The target is a DUF669 domain-containing protein from Rubinisphaera brasiliensis.

Target sequence: MASLSFLDNFDAREVPESNFEPIPAGSYKAMAAKSEMKTSQAGAQYLSMQFKILDGEHKGRLIFNNFNLRHSKPDVAQMAKAEFASLCRACSVFNPRDTAELHNKPIMLKVGLQKRKDTGELQNTVKGYSPLGSASSAQSAPVESSSEPAPWE

Starting binder sequence: DYYLKGLSEYEREEFLESMYKFYNRATADGISDEALRRMSRAELFRILKRMFPSASDKVINRVVDYVKNN

All structures and outcomes here come from computation, and none from experiment.

The first round makes the swaps E17I/R50I, and the predicted binding verdict is favorable. In the binder's first helix, E17 gives up a salt bridge with target K127 for an isoleucine that grazes M79. In helix 3, R50 lies against target K115, K117 and G120 and hydrogen bonds to the K117 backbone, whereas I50 only brushes K115 to K117. Binder Y23 also gains packing against target H71. The thinner contacts at the swapped sites do not readily explain the gain, and neither swap can be credited alone. Both are carried forward.

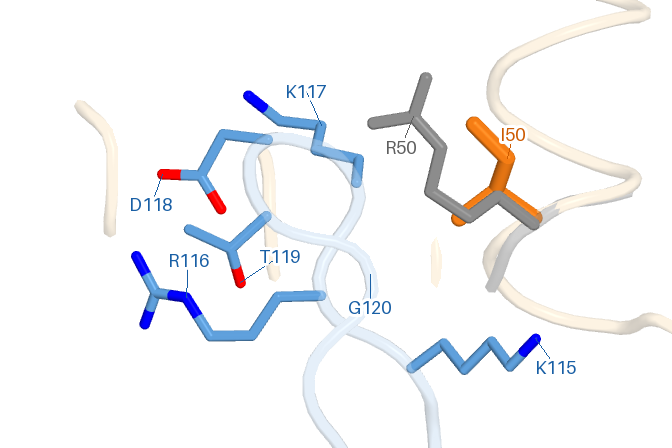
R50I is shown near target K115 to G120, with the old side chain gray, the new one orange and the target's residues blue. Throughout, dashed lines are the polar contacts of just the one model drawn; the text follows the consensus of the predictions, so the two can differ.

Round 2 sets Y3E/R25L against the best design so far, and predicted binding is a tie. Binder position 3, in a loop, has no lasting contact with the target in either form. In helix 1, leucine removes the hydrogen bond from R25 to target Q114, which suggests that this bond is dispensable. Neither swap is kept.

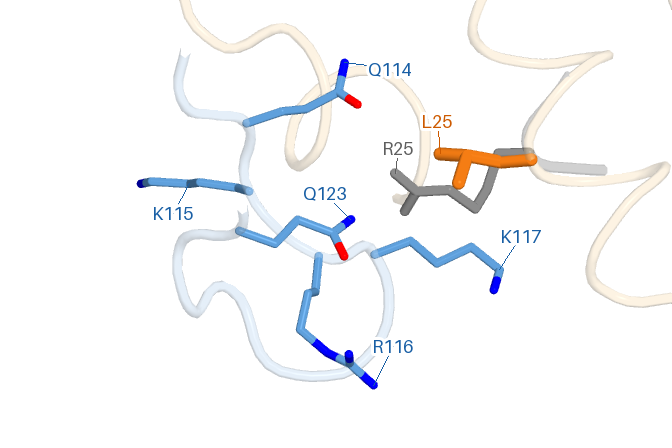
R25L is shown with target Q114 to K117 and Q123.

Round 3 examines Y3D/M19R/K21Y/F52L, and the result is a large loss in predicted binding. In helix 1, R19 gains a salt bridge with target D75, but Y21 loses the lysine's hydrogen bond to the backbone of target V126. In the binder's loops, D3 makes no steady contact and L52 still skims target Q114. Binder R25 also ends up near target R116, pairing two positive charges. That repulsion and the lost bond may outweigh the new bridge, and the set is dropped.

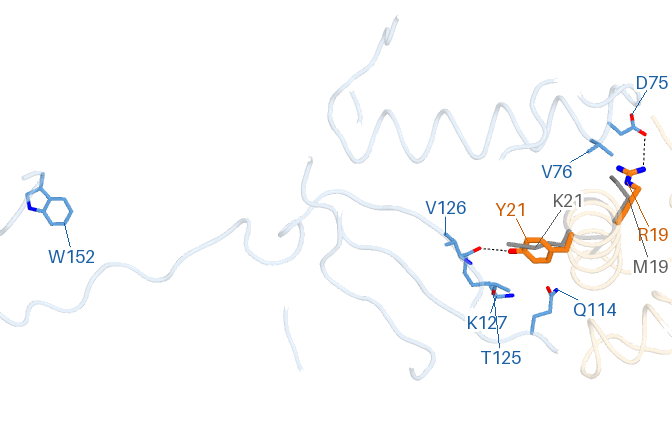
K21Y and M19R are shown with target D75, V76, Q114, V126 and K127.

The K21R mutant of round 4 is expected to bind about as well as the best design so far. Arginine preserves the positive charge and the bond to the target's V126 backbone, and it adds packing against W152, while binder Y23 loses its packing with target H71. These changes may offset each other. Lysine stays.

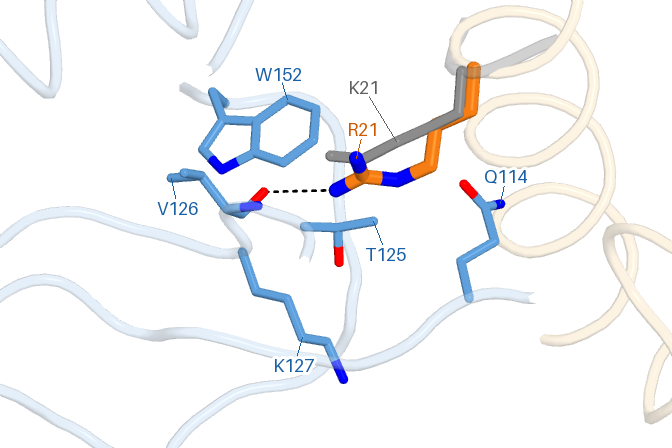
K21R is shown with target Q114, T125 to K127 and W152.

For A28I/D33L in round 5, the predicted binding verdict is strongly unfavorable. A28, in helix 1, lightly touches target Y46 and N66, and the bulkier isoleucine presses against both. In helix 2, L33 rests on target H71 and K73 but loses the aspartate's salt bridge to K73 and its hydrogen bonds to H71 and S72. The binder shifts, with its T27 leaving target Y46 and making a backbone hydrogen bond to S40. Crowding at 28, lost polar pairing at 33, or both could be responsible.

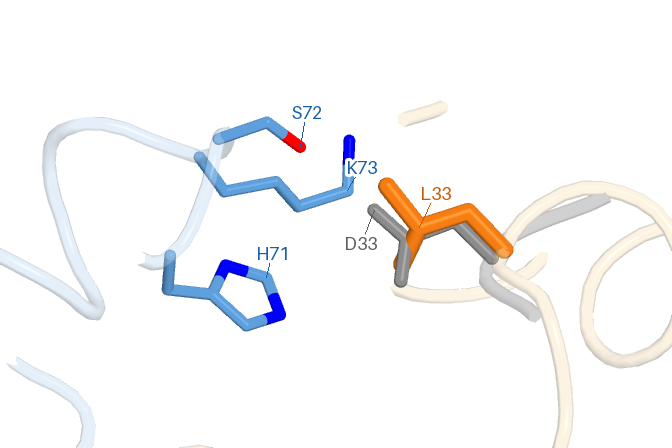
D33L is shown with target H71, S72 and K73.

Round 6 compares A28S/F52Q with the best design so far, which holds a large advantage in predicted binding. Before the swaps, binder A28 sits lightly by target Y46 and N66, and binder F52 by target Q114. With both made polar, the binder cannot be placed reliably on the target, so there are no new contacts to interpret.

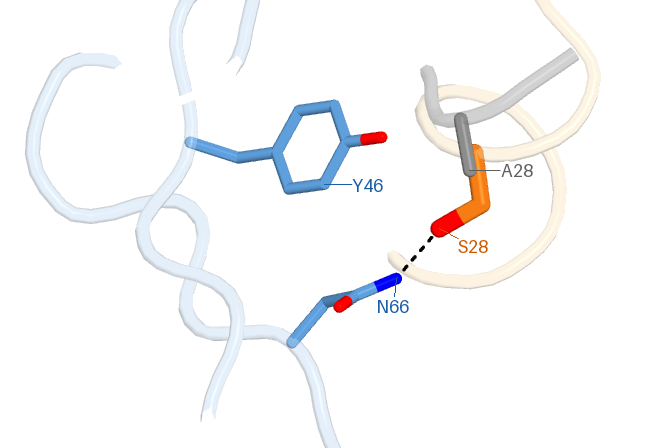
The site of A28S is shown with target Y46 and N66.

Round 7 tests I47L/F52L, and the result is a loss in modelled binding. L47, in helix 3, lies against target K117 as the isoleucine does. However, L52 loses the faint contact with target Q114, and binder M51 comes away from K117. Both swaps remain hydrophobic, so side-chain shape probably matters in this region.

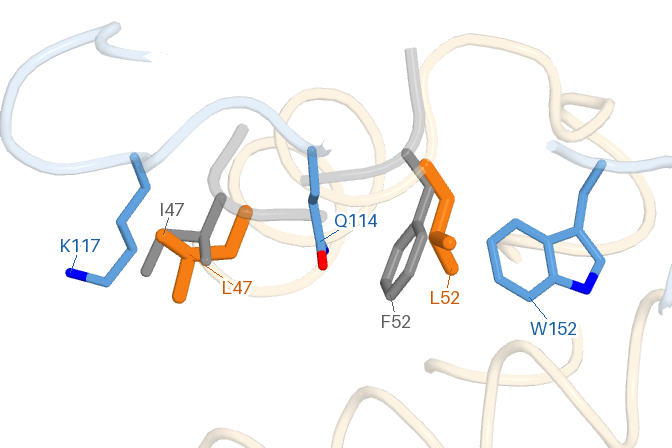
I47L and F52L are shown with target Q114, K117 and W152.

The D29N mutant of round 8 is predicted to bind less avidly than the best design so far. D29, in helix 1, forms a salt bridge with target K117, while asparagine, similar in size but neutral, finds no stable partner. Binder M51 also trades its packing against K117 for a backbone hydrogen bond to target Q114. This single swap points to the value of a negative charge near that lysine, and D29 stays.

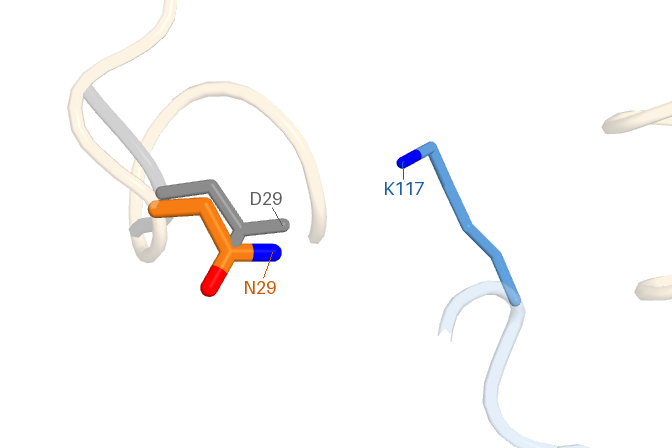
D29N is shown with target K117.

Looking at R25Q in round 9, the computed binding verdict is favorable. In place of the arginine's hydrogen bond to target Q114, glutamine settles against R116 and K117 and bonds to the K117 backbone. A neutral, polar side chain plausibly suits this positive stretch of the target. Leucine, tried alongside Y3E, also removes the charge but makes no contact and brings no gain, so the new interactions seem to matter beyond charge removal. R25Q is carried forward.

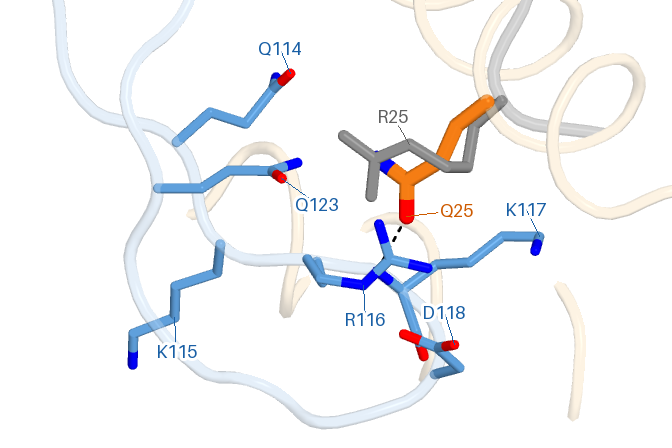
R25Q is shown with target Q114 to D118 and Q123.

Round 10 sets E13R/T27V/I31E/R38N against the best design so far, and the predicted binding advantage goes to the variant. In a binder loop, E31 turns a glancing contact with target K117 into a salt bridge. In helix 1, V27 keeps the threonine's packing against target Y46 and N68 without its hydrogen bond to N68, and R13 newly grazes target E148 to A150. Position 38, in helix 2, has no steady contact either way, and binder Y23 loses its packing with target H71. The new bridge is an appealing explanation, though no variant isolates it. All four swaps are carried forward.

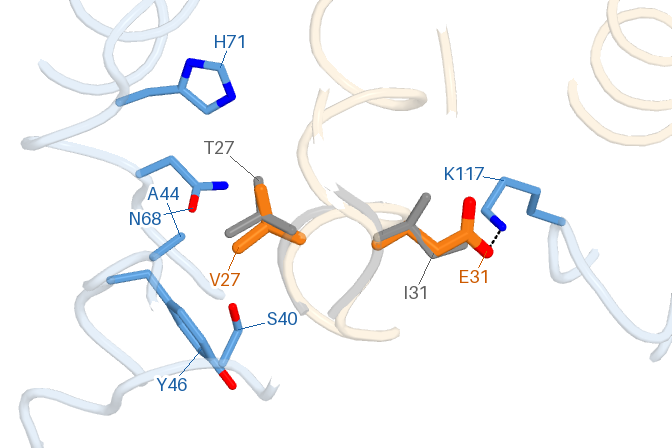
T27V and I31E are shown with target Y46, N68, H71 and K117.

Round 11 examines M19L/D29E/D33G/N70K, and the result is a steep loss in predicted binding. G33 has no side chain to pack or pair with target K73, and glycine may also loosen helix 2. E29 keeps the bridge to target K117 and bonds to the D118 backbone, but loses the aspartate's bridge to R116 and remains near D118's negative charge. L19 loses faint contacts with target D75 and V76, while the terminal K70 keeps its backbone bond to K73 without the packing. Losing D33 again accompanies a large drop, though the other swaps may share the blame.

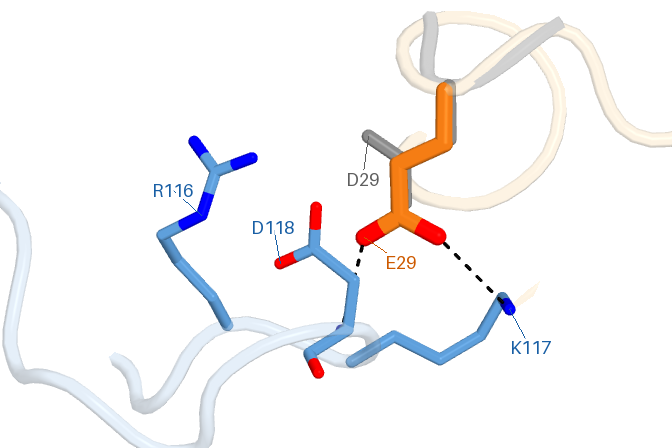
D29E is shown with target R116, K117 and D118.

The A28P/S54D mutant of round 12 is expected to bind less tightly than the best design so far. P28 leans on target Y46 but lacks the alanine's light touch on N66, and binder loop position 54 makes no lasting contact before or after. Proline has no backbone amide hydrogen to donate, so it may disturb helix 1.

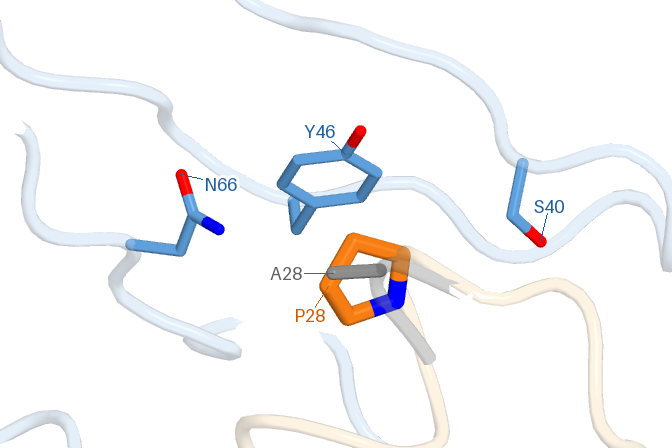
A28P is shown with target S40, Y46 and N66.

For K21L/A26G/G30Y/E31N in round 13, the modelled binding verdict is strongly unfavorable. In helix 1, L21 cannot bond to the target's V126 backbone, and G26 loses a slight contact with K117. In the binder loop that follows, Y30 gains packing against target Q41, but N31 gives up the K117 salt bridge. Binder N24 adds a bond to the backbone of target N66, while binder F22 leaves K117 and binder Q25 loses its R116 packing and K117 backbone bond. The weakened hold around target K117 is a likely cause.

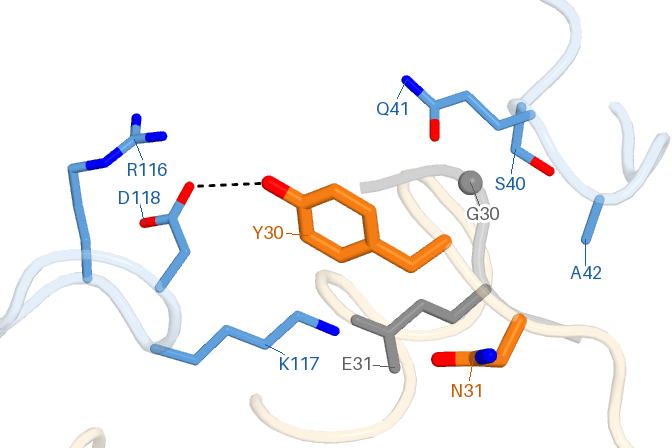
G30Y and E31N are shown with target S40 to A42 and R116 to D118.

In round 14, I50F/F52Y faces the best design so far, and the predicted binding advantage stays with the existing design. I50 rests on target K115, and F50 extends that packing to R116, K117 and G120. Y52 sits more firmly on target Q114. Yet binder F22 and Q25 lose the same contacts as in the previous round, so the larger rings may gain their surface at the expense of more useful interactions from helix 1.

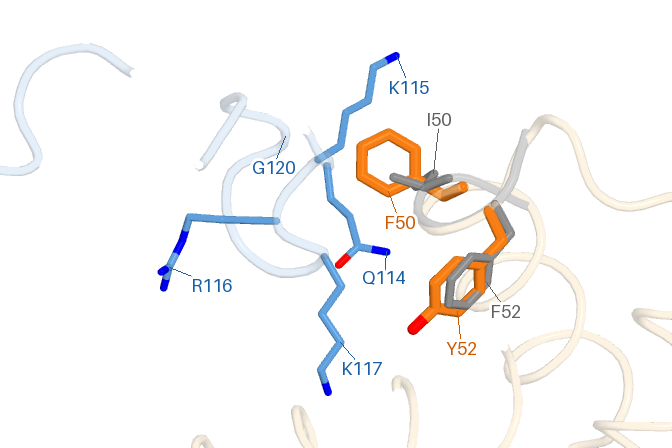
I50F and F52Y are shown with target Q114 to K117 and G120.

Round 15 tests A28P alone, and the result is a large loss in computed binding. Proline again lies against target Y46, and binder F22 loses its packing with target K117. Here the harm belongs to the proline, perhaps through distortion of helix 1. The contacts do not clearly explain why the loss is smaller when S54D is present.

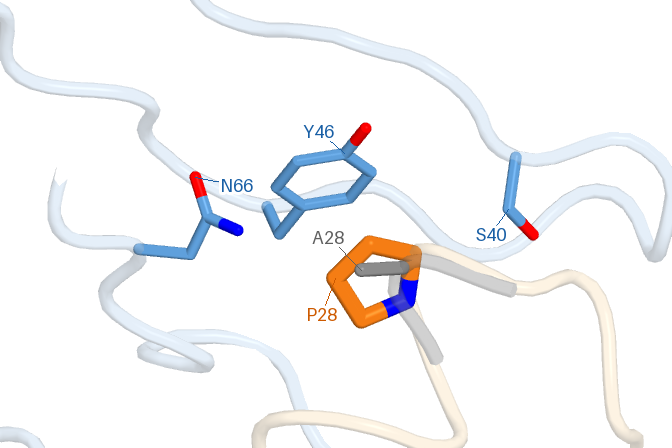
A28P is shown beside target S40, Y46 and N66.

The I17V/N24D mutant of round 16 is predicted to bind less avidly than the best design so far. Both helix 1 positions keep their contacts, with V17 grazing target M79 and D24 hydrogen bonding to N68, so these offer no explanation. Placing a charge in the interface may be costly, as may valine's weaker preference for helices.

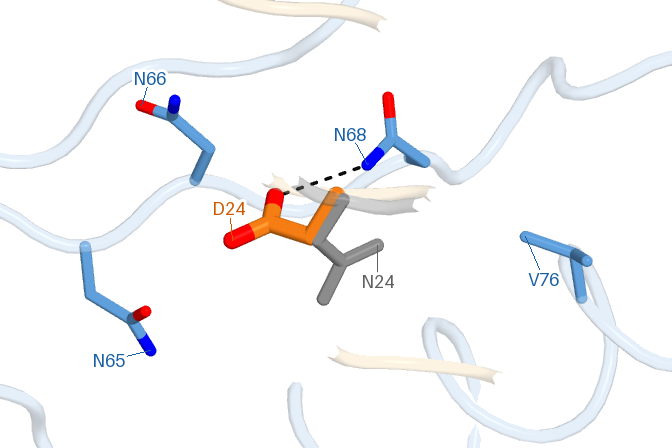
N24D is shown with target N65, N66, N68 and V76.

Looking at K21R/S54K in round 17, the predicted binding verdict is neutral. R21 replaces the bond to the target's V126 backbone with light contacts on Q114, T125 to K127 and W152. K54 just reaches target S145, where serine has no steady contact. Neither swap is adopted.

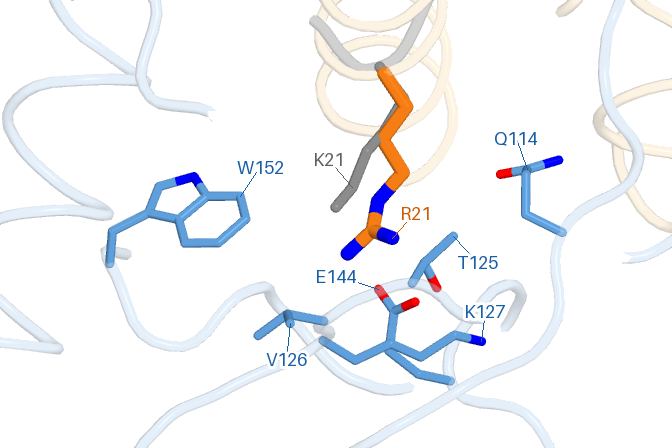
K21R is shown with target Q114, T125 to K127, E144 and W152.

Round 18 compares R37K with the best design so far, and modelled binding is a tie. R37, in helix 2, sits near the like charge of target K73, whereas lysine has no persistent contact. That apparent repulsion therefore seems to cost little, and R37 stays.

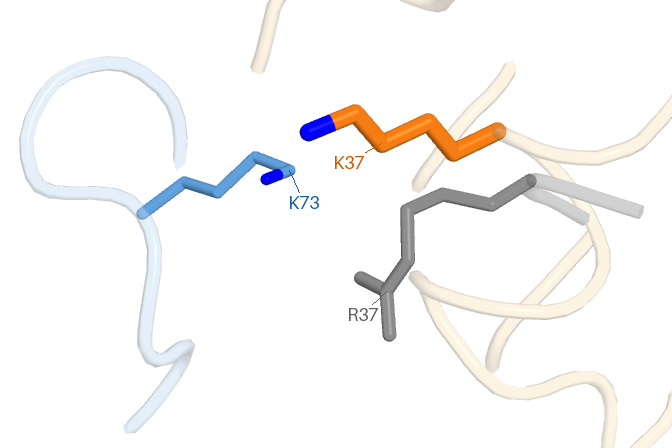
R37K is shown with target K73.

Round 19 examines K21R alone on the current design, and the result is parity in predicted binding. Arginine loses the backbone bond to target V126 and only skims Q114, V126, K127 and W152. The bond thus appears nonessential, at least while binder position 21 remains long and positive. Lysine is retained.

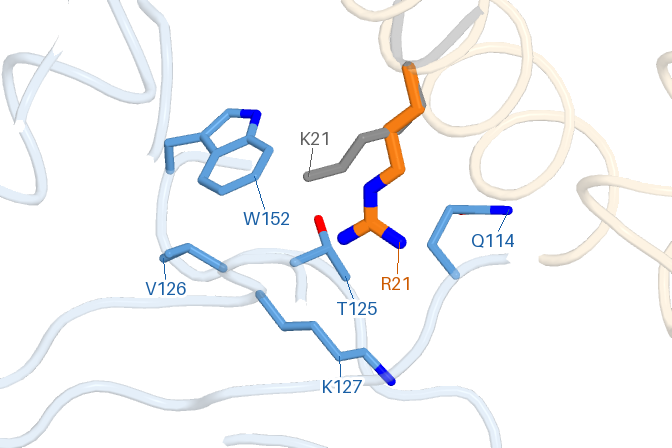
K21R is shown beside target Q114, T125 to K127 and W152.

The best design overall comes from round 10. It carries E13R/E17I/R25Q/T27V/I31E/R38N/R50I and is predicted to bind far better than the start, with a confidently modelled interface.

Final binder sequence: DYYLKGLSEYERREFLISMYKFYNQAVADGESDEALRNMSRAELFRILKIMFPSASDKVINRVVDYVKNN

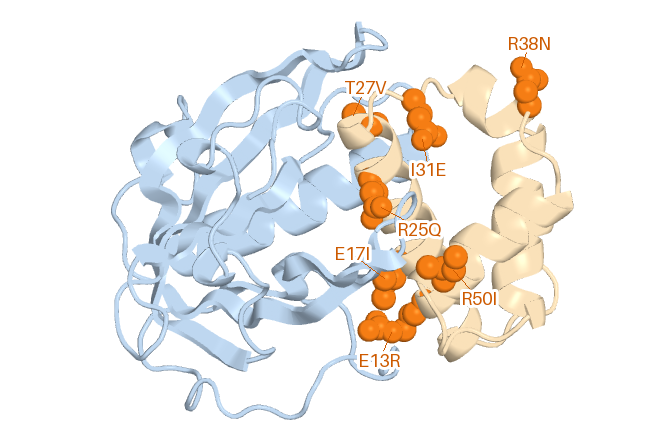
The final complex is shown with the target pale blue, the binder pale orange and the side chains that differ from the start as orange spheres.

The predictions favor a binder that surrounds the target's R116 and K117 with complementary chemistry: acids at binder positions 29 and 31, a neutral glutamine at 25, and hydrophobic packing from F22, I47 and M51, with I50 beside target K115. Single swaps support D29 and Q25 most directly. At target K73, the favored design offers D33 for a salt bridge, supported by Y23, Y66 and N70.

Helix 1 carries much of the remaining interface. Binder L16 and Y20, never varied here, cover the target helix around M79, and Y20 hydrogen bonds to target E83. The binder's neutral N24 bonds to target N68, and its V27 lies against target Y46 and N68. Lysine and arginine serve about equally at binder position 21, while alanine fares best among the residues tried at 28.

The predictions argue against proline at 28 and against neutralizing D29. Less directly, because those swaps come in groups, they also disfavor replacing D33 or F52, putting an uncharged residue at 21 or an acid at 24, and adding bulk that disturbs the binder's hold on target K117.